# Side-chain changes in a nanobody against a DUF4351 domain

A mostly helical site on the DUF4351 domain-containing protein from Cyanobacteriota posed a mixed chemical problem. Greasy isoleucine and leucine side chains lay among acidic, basic and polar groups, so a binder had to cover hydrophobic surface without stranding a charge. All structures and binding outcomes here were computed, and none was checked by experiment.

Target sequence: MEQGIEQGIEQGIEQGIEQGRQEGKIQGQIELILRQLERRLGTISPDIQTRIRQLSSEQLENLGDTMIEFRTASDLIGWLENQPLI

Starting nanobody: QVQLVESGGGLVQAGGSLRLSCAASGRTGLRIDMGWFRQAPGKEREFVAVVNLIGGSTDYAHSVKGRFTISRDNAKNTVYLQMNSLKPEDTAVYYCAVKVLTYLNEYVDYWGQGTQVTVSS

In silico complex, binder last:
């Protein structure tokens, strides 16, 4: 009985640590993408930054793959316009 | 170029309700905010309600808070203004507006032609 409770707590801690690591990884991806976009395109408006922070993990990965081809802010704005809003 | 198509205006008795719709079409860039303004004869155009299309936050003029509700349907590119407990003071032409970040990385506002709302006592 006491061992079952201790095992439940240990599993809860492990799940919490894994969730925190995944969230930190996604936030790190967002910040890297925003930094690289600013280097390529110049200043990115707060509205665009907010929109990028709301992208799904799959959309962020696609953005990361695609943005090497962006030449102007027009390319980024067009790409974002094509993404579903949540 | 964006086109805004407004509907839902008309004549209603005081205390009644109306629902305005505004559908946006066309590719103009990233739509940021969408909302409603109104203008009564002899008065300046005034803000009524807005929804931020990215985050979903809303804001209202003090004179309509609690009576009007703005909502959106992103799949249809449409915003709605539910107007309840209407008063004669709400009589005005209601304009839909959208703020867009264009492909030139510039903010531009687009306006509809307006729809008349008349509230009789």
């Amino acid at each position: 009985m006491e061992q079952g409770i201790e095992q439940g707590i240990e599993q809860g801690i492990e799940q919490g640590i894994e969730q925190g690591r995944q969230e930190g990884k996604i936030q790190g991806q967002i910040e890297l993408i925003l930094r690289q976009l600013e280097r390529r395109l110049g200043t990115i408006s707060p509205d665009i930054q907010t929109r990028i922070r709301q992208l799904s993990s799959e959309q962020l990965e696609n953005l990361g793959d695609t943005m090497i081809e962006f030449r102007t802010a027009s390319d980024l704005i067009g790409w974002l316009e094509n993404q579903p809003l949540i | 170029q964006v086109q805004l198509v407004e509907s839902g205006g008309g004549l209603v008795q005081a205390g009644g309700s109306l629902r305005l719709s505004c559908a946006a079409s066309g590719r103009t860039g990233l739509r940021i905010d969408m909302g409603w303004f109104r203008q009564a004869p002899g008065k300046e155009r005034e803000f009524v309600a807005v929804v931020n299309l990215i985050g979903g936050s809303t804001d209202y003029a003090h004179s309509v808070k609690g009576r009007f509700t703005i909502s959106r349907d992103n799949a249809k590119n449409t915003v709605y203004l539910q107007m309840n407990s209407l008063k004669p003071e709400d009589t005005a032409v209601y304009y839909c507006a959208v703020k867009v970040l264009t492909y030139l990385n510039e903010y531009v506002d687009y306006w509809g032609q307006g729809t008349q709302v008349t509230v009789s006592s």

Numbering ran sequentially along each chain rather than by an antibody scheme. A script chose the changes, and each candidate was built on the running best and compared with it.

## L101F, Y103R and N105R

Predicted affinity after these CDR3 changes was greatly compromised. Binder Leu101 had rested on target Ile48 and Ile77, which Asn105 only grazed, while binder Tyr103 had covered target Ser74, Ile77 and Gly78 and hydrogen-bonded to Glu81. The candidate had no reliable docked structure. Extra bulk and two charges may have suited this greasy patch poorly.

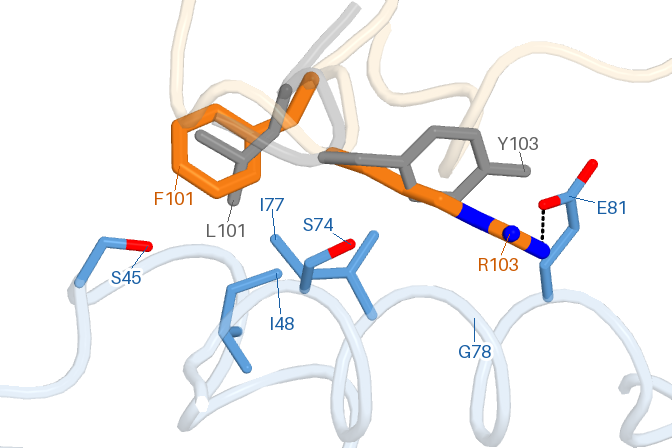
Y103R and L101F near target Ile48, Ile77 and Glu81, with old side chains gray, new ones orange and target residues blue. Each close-up shows one of several predicted models, with close polar atoms joined by dashes; the text follows the consensus of the predictions, so the two can differ.

## I32L, G55Y and T102I

Modelled affinity after I32L, G55Y and T102I was sharply reduced. Binder Ile32 in CDR1 had leaned on target Asp47, while binder Gly55 (CDR2) and Thr102 (CDR3) had just brushed target Gln54 and Ile77, respectively. No dependable binding arrangement emerged, and the responsible change could not be singled out.

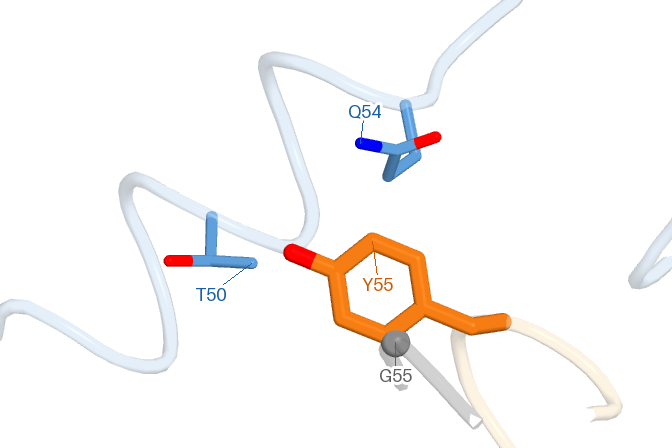
G55Y beside target Thr50 and Gln54.

## G55T

The binder was changed by G55T, and the predicted consequence was enhanced binding. Its Gly55 had skimmed target Gln54, and threonine skimmed target Thr50 instead. Such light contact did not explain the gain, though a branched residue might have steadied CDR2. This candidate became the running best.

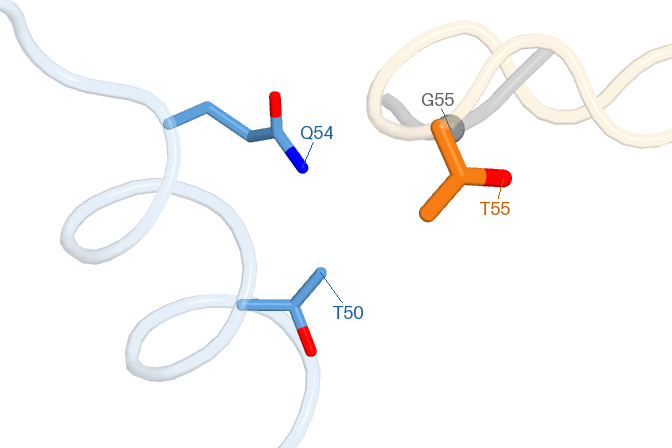
G55T with target Thr50 and Gln54.

## R27K

Calculations indicated that R27K was roughly neutral toward complex formation. In CDR1, lysine kept arginine's packing against target Glu81 and its hydrogen bond to target Asn82, but lost the salt bridge to Glu81. A new backbone hydrogen bond from binder Gly29 to that glutamate may have compensated. Arg27 was retained.

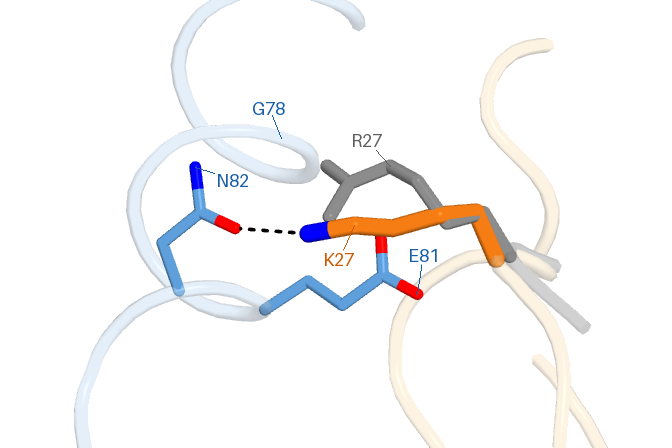
R27K near target Glu81 and Asn82.

## Y103D

Between Y103D and the running best, the predicted advantage went to the running best. Binder Tyr103 had lain against target Ile77, Gly78 and Glu81 and hydrogen-bonded to the last. Aspartate made only a backbone hydrogen bond to target Ser74. Losing the ring and placing an acid near a glutamate were both plausible costs.

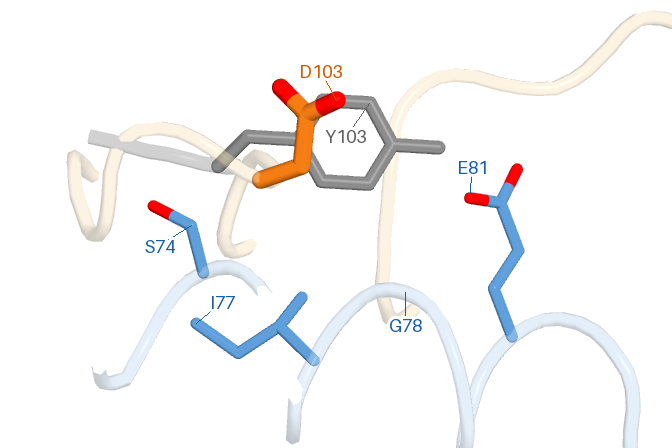
Y103D among target Ser74, Ile77, Gly78 and Glu81.

## G29S

For G29S, the predicted outcome was a large loss of affinity. Binder Gly29 had made only glancing contact with target Ile77 and Glu81, yet serine left the complex without a trustworthy model. CDR1 perhaps needed glycine's backbone freedom, or lacked room for a side chain.

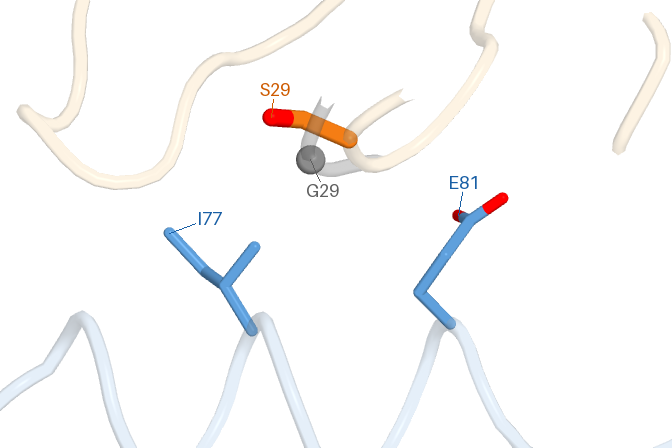
G29S near target Ile77 and Glu81.

## L101S

Computed affinity for L101S was severely compromised. Binder Leu101 had spanned target Ile48 and Ile77, and with serine no convincing placement was found. A short, polar side chain probably could not shield those isoleucines from water.

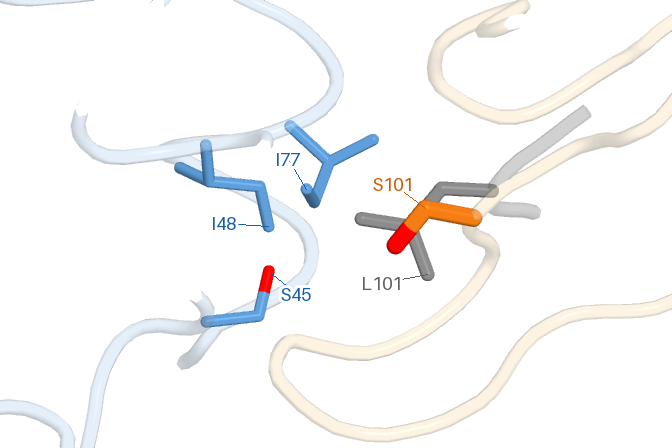
L101S facing target Ile48 and Ile77.

## G29K, Y103H and N105F

Expected affinity after G29K, Y103H and N105F was greatly reduced. Binder Gly29 and Tyr103 had adjoined target Ile77 and Glu81, and binder Asn105 had rested on target Ala73. The candidate could not be docked reliably. Given the serine result, replacing Gly29 might have been enough, although it was not isolated here.

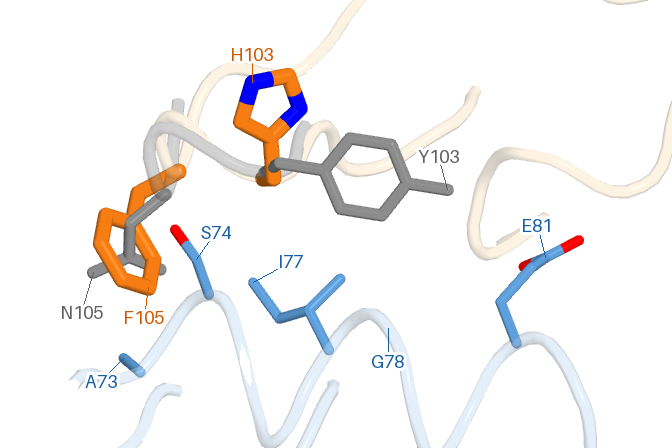
Y103H and N105F near target Ala73, Ile77 and Glu81.

## G26H

Changing the binder by G26H brought a predicted impairment of binding. Its Gly26 in CDR1 had brushed target Glu81, whereas histidine found no lasting partner. Binder Arg27 even gained a hydrogen bond to that glutamate's backbone, so the contacts left the decline unexplained.

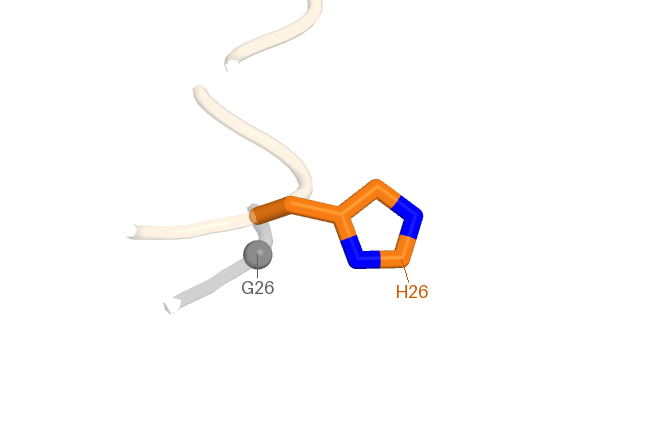
G26H, with no target residue close enough to be drawn.

## L30E and Y103L

Calculations indicated that L30E with Y103L strongly disfavored complex formation. Binder Leu30 in CDR1 had nestled against target Arg51 and Leu80, and binder Tyr103 had hydrogen-bonded to target Glu81. No credible complex remained. Glutamate could in principle pair with the arginine but was probably a poor neighbor for Leu80, and leucine at 103 lacked the hydroxyl.

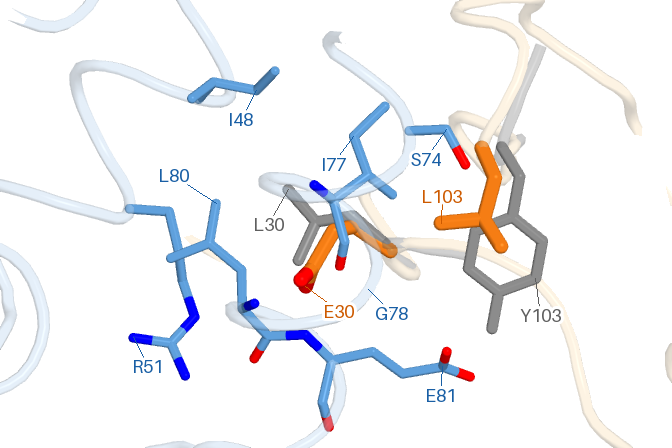
Y103L and L30E laid onto the earlier design's pose, near target Arg51, Ile77, Leu80 and Glu81.

## Y103W

Compared with Y103W, the running best held the advantage in modelled binding. Tryptophan still hydrogen-bonded to target Glu81 and added a backbone bond to target Ser74, but lost tyrosine's packing on target Ile77, Gly78 and Glu81. As with aspartate, polar contact apparently could not replace a well-seated ring.

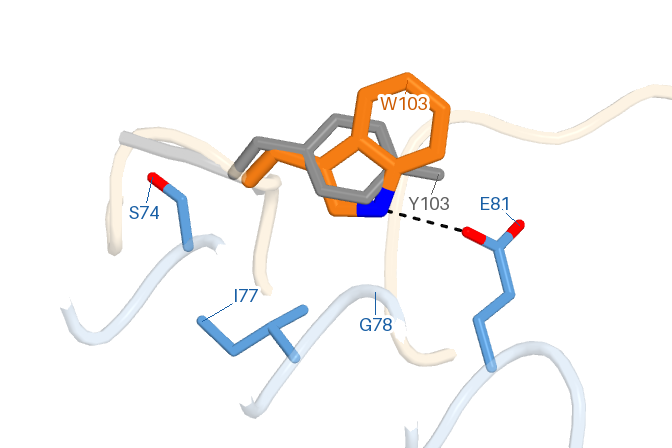
Y103W against target Ser74, Ile77, Gly78 and Glu81.

## Y103D and Y107A

The prediction for Y103D with Y107A was a steep loss of affinity. Binder Tyr103 had covered target Ile77, Gly78 and Glu81, while binder Tyr107 in CDR3 had touched and hydrogen-bonded to target Asp47. Y103D alone had still docked, but this pair had no reliable position, suggesting that residue 107 provided real support.

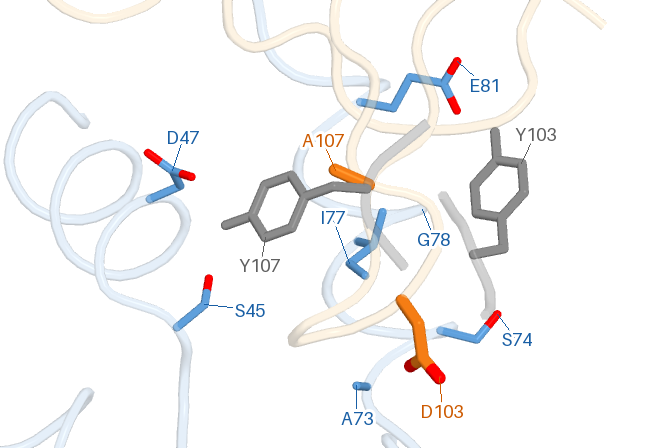
Y103D and Y107A laid onto the earlier design's pose, near target Asp47, Ile77 and Glu81.

## I54F and N105Q

Predicted affinity for I54F with N105Q was improved. In CDR2, phenylalanine kept isoleucine's contacts with target Thr50 and Arg51 and traded Asp47 for Leu85. Binder Gln105 retained asparagine's contact with target Ala73, added Ile48, and hydrogen-bonded to the backbone of target Thr43 and Ser45, probably thanks to its longer reach. Binder Tyr103 regained target Ser74, while binder Leu101 left target Ile77. Credit could not be divided, and both changes entered the running best.

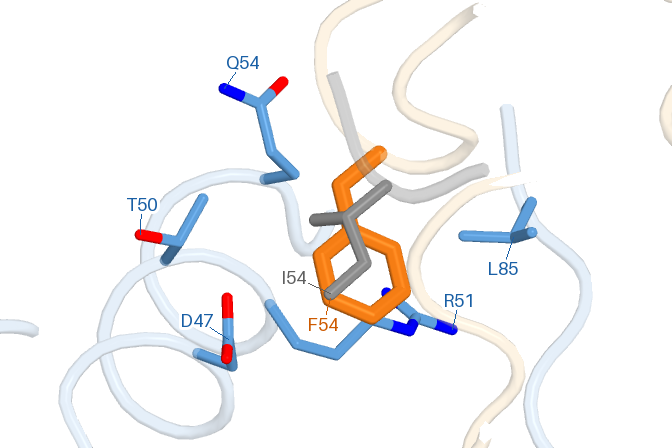
I54F near target Asp47, Thr50, Arg51 and Leu85.

## G26L, L101P and Y107F

After G26L, L101P and Y107F, computed affinity fell sharply, and no dependable complex was obtained. Binder Gly26 had skimmed target Glu81, binder Leu101 had covered target Ile48, and binder Tyr107 had bonded to target Asp47. Phenylalanine lacked the hydroxyl for that bond, and proline may have distorted CDR3.

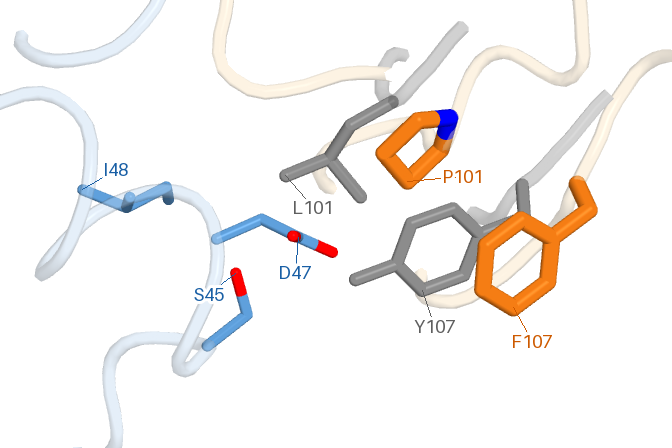
L101P and Y107F laid onto the earlier design's pose, beside target Ser45, Asp47 and Ile48.

## T28S, Y107R and V108T

With T28S, Y107R and V108T, the binder was predicted to bind more tightly. Its Arg107 replaced tyrosine's packing and hydrogen bond at target Asp47 with a salt bridge. Binder Ser28 kept threonine's backbone hydrogen bond to target Glu81, and position 108 had no stable target contact either way. Binder Tyr103 lost its packing on target Gly78 and Glu81. The charge pair was the likeliest benefit, though never tested alone. All three changes were carried forward.

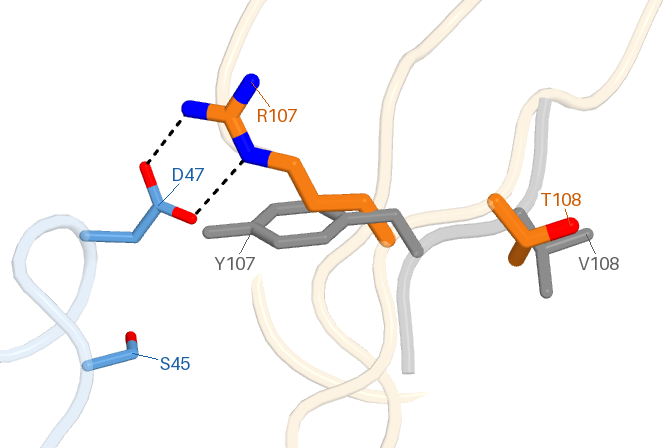
Y107R and V108T with target Ser45 and Asp47.

## L53V and Q105W

Calculations indicated that L53V with Q105W strongly disfavored complex formation. Binder position 53 in CDR2 only grazed target Leu85 before and after. Binder Trp105 kept contact with target Ile48 and Ala73 and, along with binder Leu101, gained target Ile77. However, glutamine's hydrogen bonds to the backbone of target Thr43 and Ser45 vanished, and the added hydrophobic contact seemingly could not make up for them.

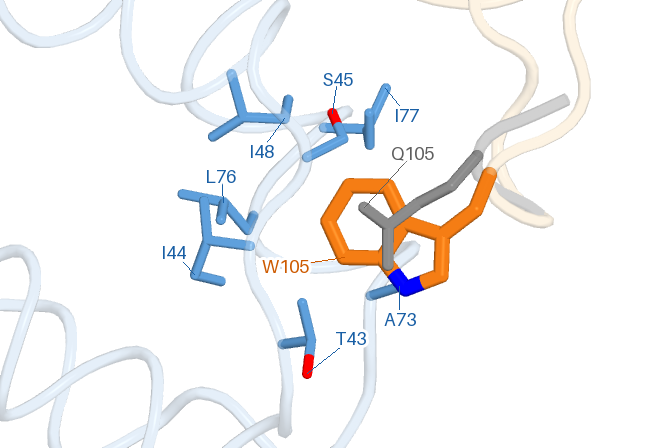
Q105W among target Thr43, Ser45, Ile48, Ala73 and Ile77.

## What the predictions favored

The overall best carried T28S, I54F, G55T, N105Q, Y107R and V108T. It had a confidently modelled interface and far better predicted binding than the start.

Final sequence: QVQLVESGGGLVQAGGSLRLSCAASGRSGLRIDMGWFRQAPGKEREFVAVVNLFTGSTDYAHSVKGRFTISRDNAKNTVYLQMNSLKPEDTAVYYCAVKVLTYLQERTDYWGQGTQVTVSS

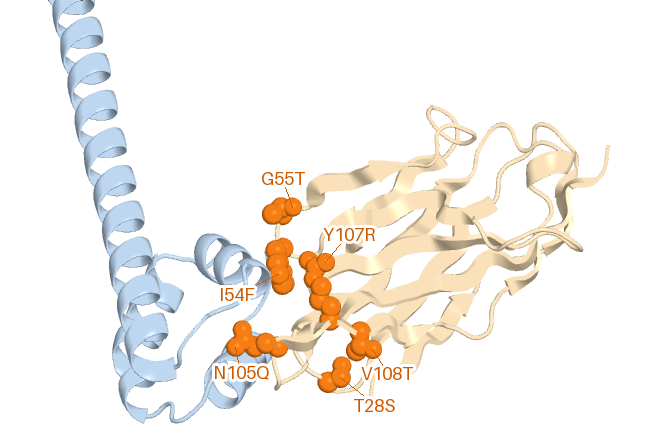
The final complex, with the target pale blue, the binder pale orange and side chains that differ from the start as orange spheres.

The predictions favored hydrophobic cover with precisely placed polar groups. In CDR3, that meant leucine at 101 on target Ile48, and tyrosine at 103 lying on target Ser74 and Ile77 while bonding to Glu81. Glutamine at 105 reached the target's loop backbone, and arginine at 107 paired with target Asp47, though both arrived alongside other changes.

In CDR1, arginine or lysine at 27 suited target Glu81 and Asn82, while Leu30 and Ile32 supplied packing. In CDR2, Phe54 covered target Thr50 and Arg51, and threonine was preferred to glycine at 55. Framework Asn74 of the binder met target Leu85 and the Ile86 backbone.

The calculations argued against replacing the binder's Gly26 or Gly29, making 101 small and polar, exchanging Tyr103, or trading the hydrogen bonds at 105 for aromatic bulk.